The surface that the binder covers on this target, a LysM peptidoglycan-binding domain-containing protein from Pseudonocardia, is formed by two short helical stretches and the loops beside them. The binder is a helical minibinder of 94 residues.

Target sequence: MMSAGAVVGLGSVAEAAGGATARSAVPAATAEVTVRTGDTMWDVARRSAPGVDVSAVVERIVADNGLSTVSLRPGQILRVPAG

Starting binder: SPEYREILKRNRKILKKALGDKMLKDLYKDLAKGDEKSVEKAAKRLIEVIRKNLGEEIAEQFKEHLEEIKKENYHIYDLALEIKLVLREIAAAQ

Structure prediction before any mutation:
Amino acid sequence: MMSAGAVVGLGSVAEAAGGATARSAVPAATAEVTVRTGDTMWDVARRSAPGVDVSAVVERIVADNGLSTVSLRPGQILRVPAG
Amino acid sequence: SPEYREILKRNRKILKKALGDKMLKDLYKDLAKGDEKSVEKAAKRLIEVIRKNLGEEIAEQFKEHLEEIKKENYHIYDLALEIKLVLREIAAAQ
């Protein structure tokens, strides 16, 4: 039942080689945001929880919104961590 | 949503078997490096596994989806994460 394959994924990225400065936990609080024209998932994640590891924020956004892709459409509403 | 996602989901067990543990680990390793060359290598390998097991049409739909991500002022991390999401779904097959 444990996602053995997923063990390699985001956990590894969150611990990215000691040069990463965004080691804070992803905020528990959330807010709804509207995707802007030209936004990527990276942009949204970085904006929603500045200073937090972007990959961890993205994983939370994916989970909280039940997404199967990182592609976003302008006007799409997402629940995001709000720090 | 593209038809390929439903077909990949229905055929996760076939794809997991075709990839095998070693290739899954190799793909995750390349994605973790995160540079364009490594991520493109992982994309190509996954596309070929899909092509061989699920056919040209589905492989091309998946490839086109990845190309659309690349066109939209993407950060290479977005492409890597998309591929990781697909691999996570495949690896979860029982």

The site takes in target M41, W42, S55, V58, E59 and V62 in helices, and T40, L67, S68, T69, V70 and S71 in loops. Every structure and binding outcome here comes from computation, not from experiment. Each candidate is built on the current lead and compared with it. The first lead is the starting binder, whose placement on the target is uncertain.

## Candidate 1: Y77L

Y77L, in binder helix 5, leaves predicted affinity about the same. A smaller aliphatic side chain replaces the aromatic ring and its hydroxyl, but neither version docks reliably. The lead is unchanged.

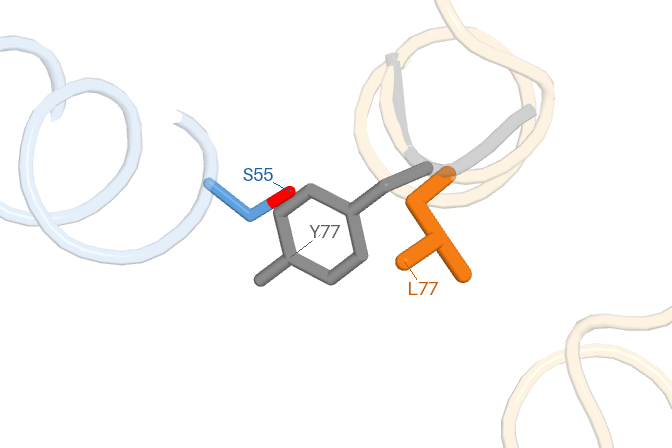
Y77L near target S55, with the old binder overlaid on the new pose; in all close-ups the old side chain is gray, the new one orange and target residues blue. Throughout, dashed lines are the polar contacts of just the one model drawn; a bond that most other predictions lack is treated as absent in the text.

## Candidate 2: Y28D and H75N

Together, Y28D in helix 2 and H75N in helix 5 are expected to reduce affinity. Both trade a ring for a small polar group. With no dependable pose, neither can be singled out, and both are dropped.

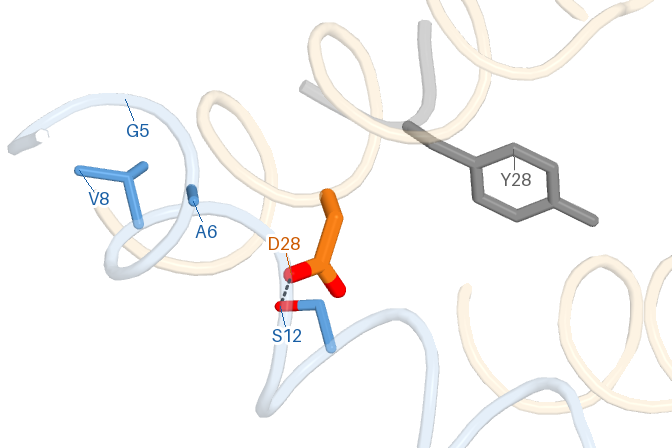
Y28D with target G5, A6, V8 and S12.

## Candidate 3: Y28K

With Y28K alone, predicted affinity is lower. Both a negative and a positive replacement have now appeared in poorer candidates, so the tyrosine may help the binder's own packing, though the unsettled pose cannot confirm this. Y28 stays.

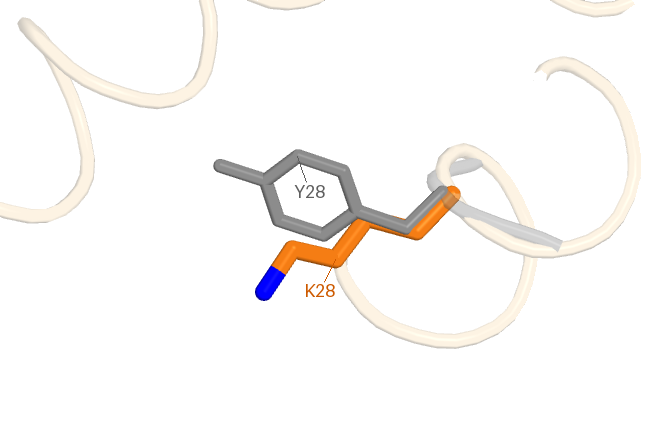
Y28K, with the old binder overlaid on the new pose and no target residue near enough to draw.

## Candidate 4: Y74Q

Y74Q makes little difference to predicted affinity. A flexible amide replaces a ring in the loop before helix 5, and the binder still finds no definite site. The mutation is not kept.

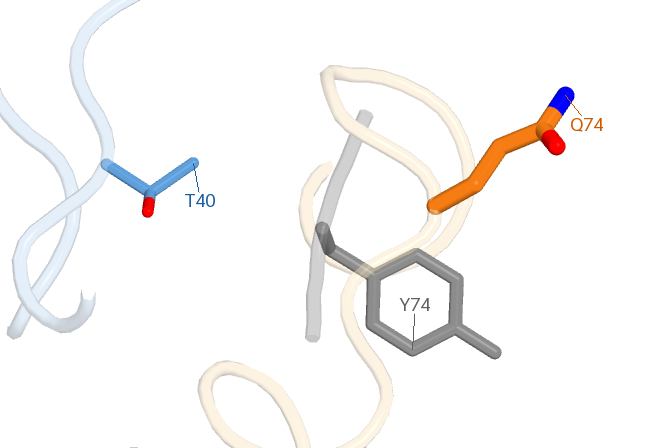
Y74Q with target T40.

## Candidate 5: N73L

N73L is expected to reduce affinity. Asparagine often suits loop geometry better than leucine, but there are no trustworthy contacts to test that explanation. The lead keeps N73.

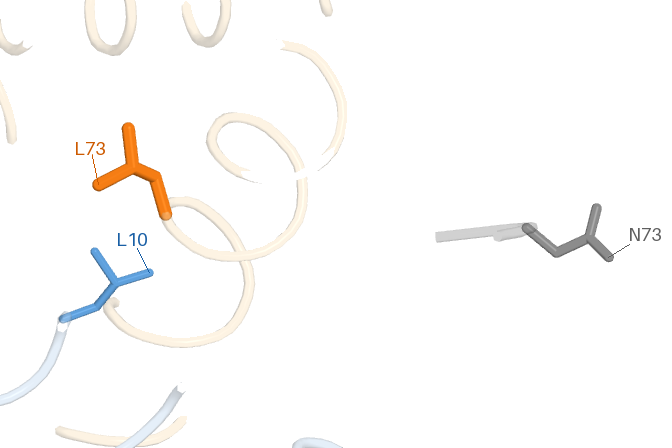
N73L near target L10, with the old binder overlaid on the new pose.

## Candidate 6: E82V

Predicted affinity is lower with E82V. This helix 5 mutation removes a carboxylate that can accept hydrogen bonds and adds a branched side chain less suited to helices. Docking remains ambiguous, and E82 stays.

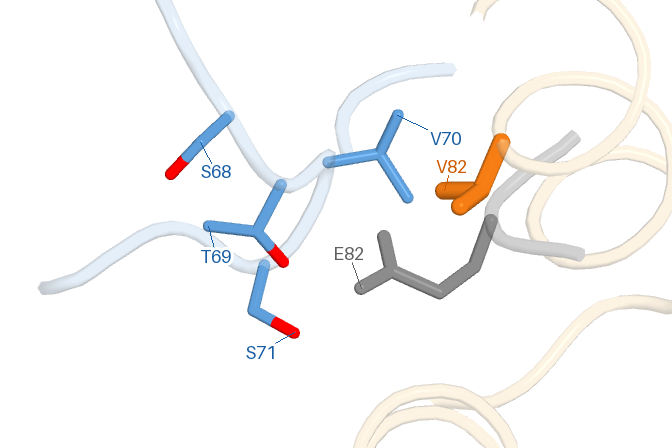
E82V with target S68, T69, V70 and S71.

## Candidate 7: Y28H and R88S

For Y28H combined with R88S, predicted affinity is lower. Helix 2 gets a smaller, more polar ring, and helix 5 loses a long cationic side chain. No reliable interface separates their effects, and neither is kept.

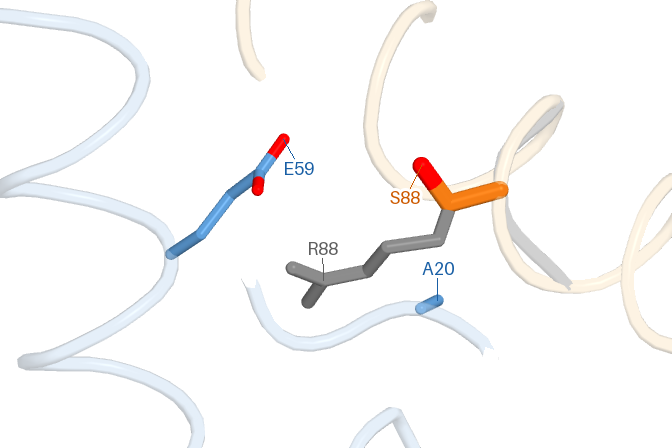
R88S near target A20 and E59, with the old binder overlaid on the new pose.

## Candidate 8: L85Y

L85Y, in helix 5, is expected to reduce affinity. Tyrosine is bulkier and more polar than leucine, but the placement is too uncertain to say which property matters. L85 remains.

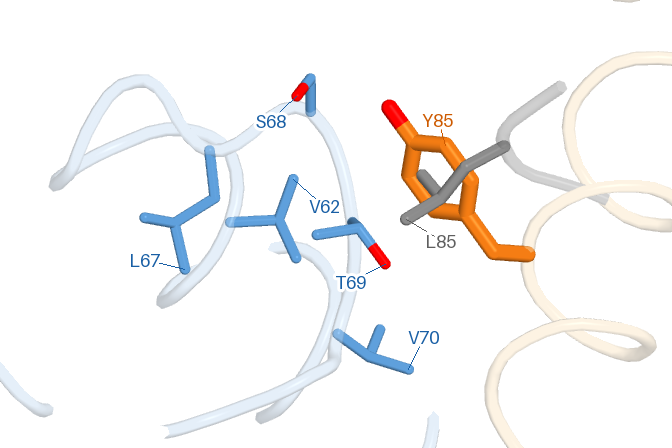
L85Y with target V62, L67, S68, T69 and V70.

## Candidate 9: R5N and Y74F

Pairing R5N in helix 1 with Y74F in the loop leaves predicted affinity essentially level. Removing a charge and a hydroxyl does not settle the binder onto the target, so the lead stands.

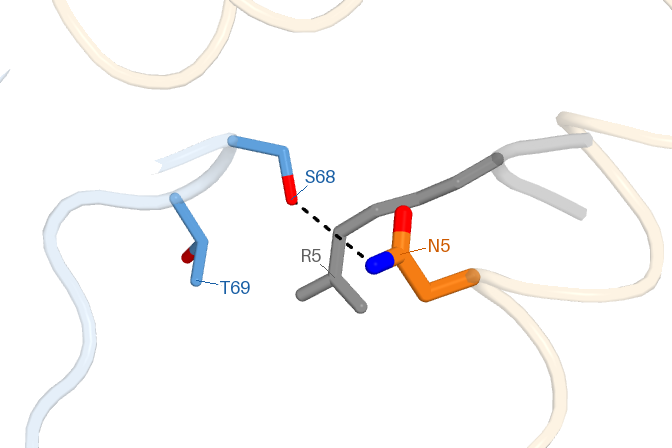
R5N with target S68 and T69.

## Candidate 10: E82Y

E82Y is expected to reduce affinity. Since valine also fares worse here, the glutamate may supply something that neither uncharged replacement can, although no firm pose shows what. E82 is retained.

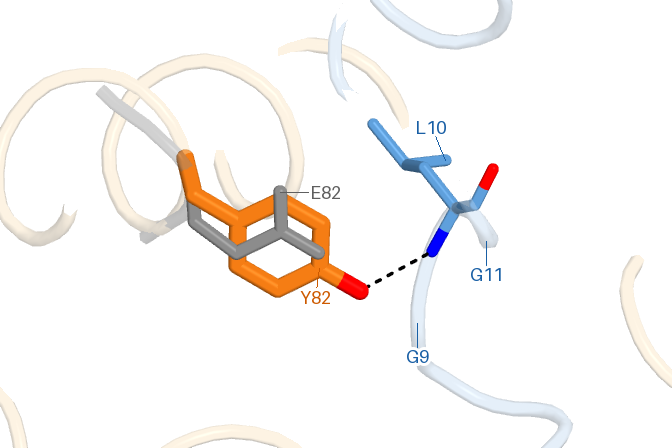
E82Y near target G9, L10 and G11, with the old binder overlaid on the new pose.

## Candidate 11: D78M

With D78M, in helix 5, predicted affinity is much higher. The binder now takes a well-defined position, with M78 resting against target M41, W42, V58 and V70. Burying an aspartate among these nonpolar side chains would strip water from its charge with nothing in return. Methionine is long, flexible and hydrophobic, and probably anchors the helix by filling the space between them. This candidate becomes the current lead.

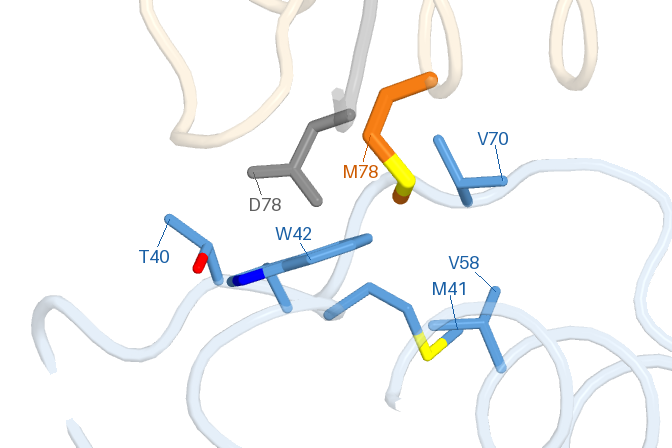
D78M with target T40, M41, W42, V58 and V70.

## Candidate 12: M78I and L81Q

M78I and L81Q, both in helix 5, are expected to reduce affinity sharply. I78 still meets target V58 and V70 but no longer reaches M41 or W42. L81 lay against target V70, whereas Q81 brings a polar amide up to V58, V62 and V70.

The binder also shifts. Its R5 gains a hydrogen bond to the target S68 backbone, N73 gains one to T40, and H75 meets W42. Meanwhile, binder Y77 loses its hydrogen bond to target E59, and E89 leaves S68. The new contacts seem not to offset a shorter anchor and a polar group among valines, though the two mutations cannot be separated. Both are discarded.

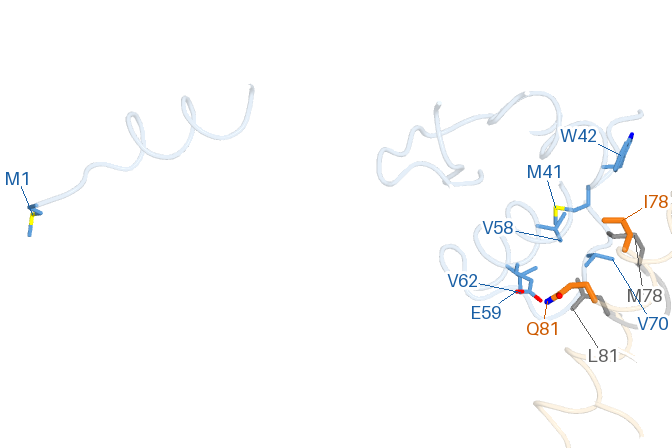
M78I and L81Q with target M1, M41, W42, V58, E59, V62 and V70.

## Candidate 13: N73E

Predicted affinity is lower for N73E. In the lead, this loop asparagine lies against target W42. Glutamate instead forms a salt bridge with target R46 but also sits near the negative D43. Repulsion and the lost tryptophan contact may outweigh the ion pair, so N73 stays.

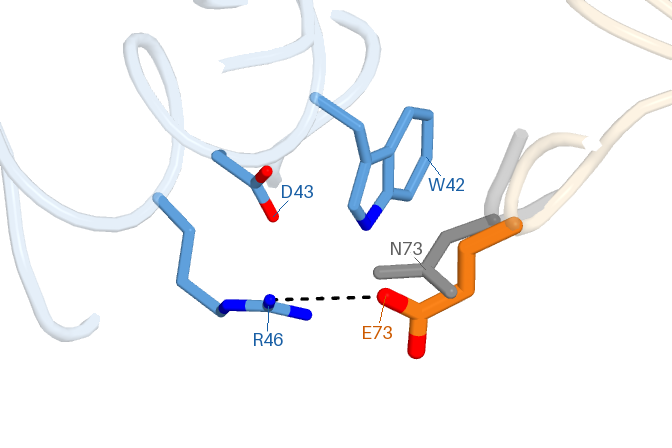
N73E with target W42, D43 and R46.

## Candidate 14: S1W and R5L

S1W at the binder's N-terminus, together with R5L, is expected to reduce affinity greatly. S1 only grazed target R73, while W1 lies on T69. L5 contacts T69 as R5 did, and binder E89 gains a hydrogen bond to target S68. These contacts do not account for the drop, and neither mutation is kept.

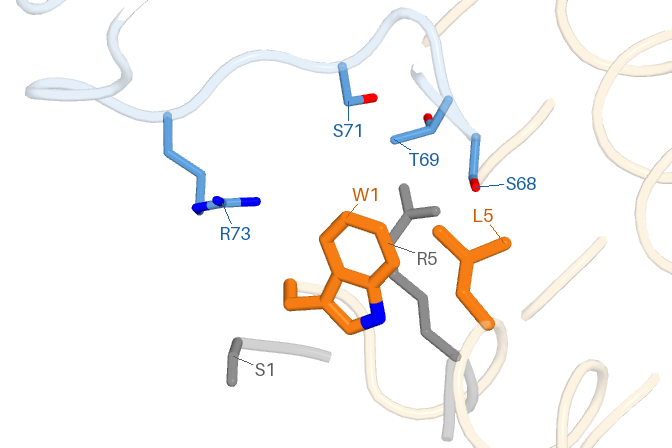
R5L and S1W with target S68, T69, S71 and R73.

## Candidate 15: N73Q and L85R

When N73Q is combined with L85R, predicted affinity is far lower. The defined pose disappears, and with it the contacts of binder N73 with target W42 and of L85 with V62, S68 and T69. A charged arginine plausibly suits the leucine's site poorly, and tyrosine also fared worse there. However, every replacement of N73 has appeared in a poorer candidate too, so either mutation may contribute. The lead is unchanged.

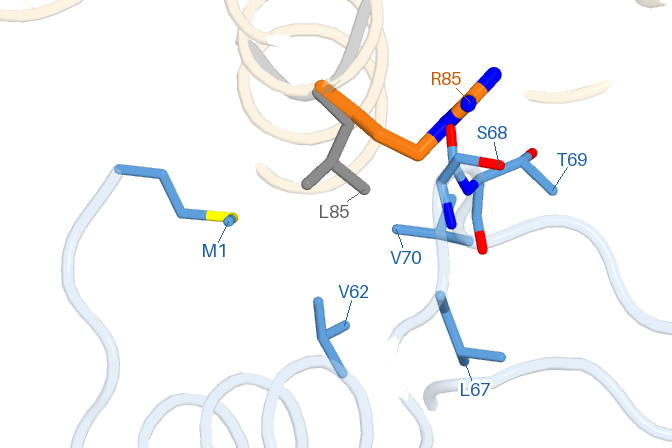
L85R with target M1, V62, L67, S68, T69 and V70, the variant overlaid on the earlier design's pose.

## Candidate 16: Y77F and E89Q

Y77F and E89Q, both in helix 5, are expected to enhance affinity. Y77 contacted target W42 and S55 and hydrogen-bonded to E59. After a shift in pose, F77 lies along S55, V58 and E59. Q89 only brushes target S68, where E89 sat more closely.

Losing the hydroxyl may let the ring settle against V58, and losing a charge may also help, but neither effect is isolated. Both mutations join D78M in the current lead.

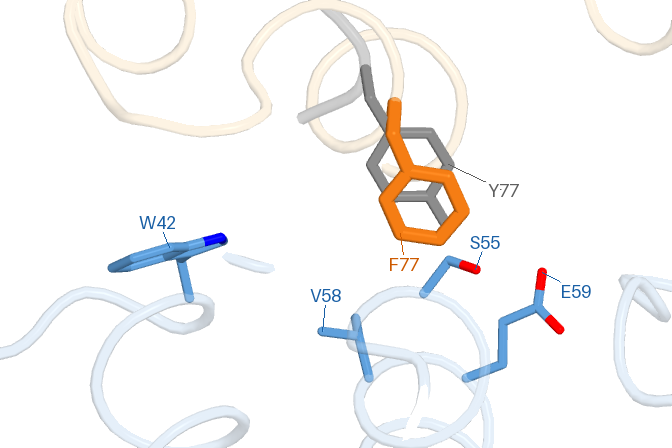
Y77F with target W42, S55, V58 and E59.

## Candidate 17: H75Q

With H75Q, predicted affinity is lower. H75 has no consistent target contact in the lead. Q75 reaches target W42, but binder R88, farther along helix 5, loses its hydrogen bond to the L67 backbone. The gain at one end may cost a better interaction at the other, so H75 stays.

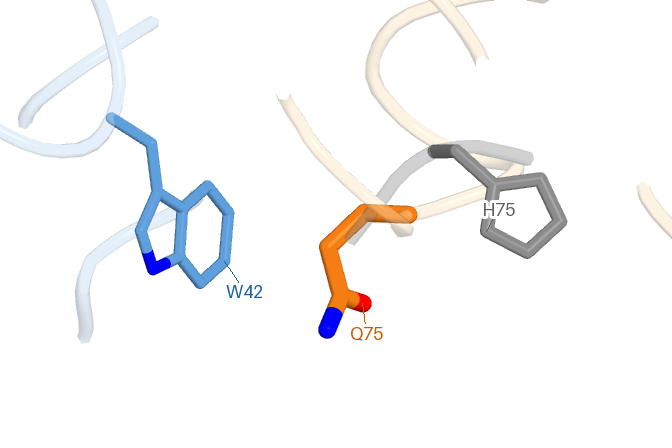
H75Q near target W42, with the old binder overlaid on the new pose.

## The resulting design

Candidate 16 is the best overall, carrying Y77F, D78M and E89Q. Its interface is modelled with confidence, and its predicted affinity is far higher than that of the starting binder.

Final binder: SPEYREILKRNRKILKKALGDKMLKDLYKDLAKGDEKSVEKAAKRLIEVIRKNLGEEIAEQFKEHLEEIKKENYHIFMLALEIKLVLRQIAAAQ

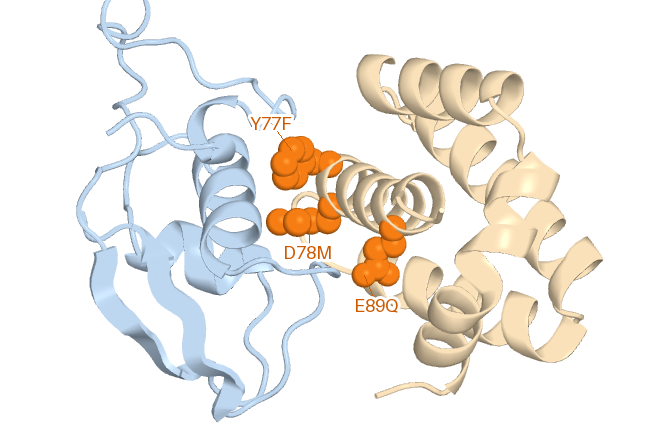
The whole final complex, with the target pale blue, the binder pale orange and side chains that differ from the start as orange spheres.

## What this target wants

The predictions favor a helix that lays nonpolar side chains across the target's hydrophobic patch. The clearest preference is at binder position 78, where a long, flexible methionine spans target M41, W42, V58 and V70. Around it, binder F77 covers target S55, V58 and E59, L81 and helix 4's I69 meet V70, and L85 rests on V62, S68 and T69.

Along the target's loop, the favored design uses hydrogen bonds. Binder E82 bonds to target T69 and the V70 backbone, which may explain why valine and tyrosine fared worse there. Binder R5 also bonds to T69, and R88 to the L67 backbone.

The predictions argue against aspartate at binder position 78, tyrosine at 85, and replacing Y28, N73 or E82 with the residues tried. On evidence from paired mutations only, they also disfavor a shorter anchor at 78, polar or charged side chains at 81 and 85, and added hydrophobic groups at 1 and 5. An extra contact or salt bridge is not favored in itself when it comes with a nearby like charge or the loss of an existing interaction.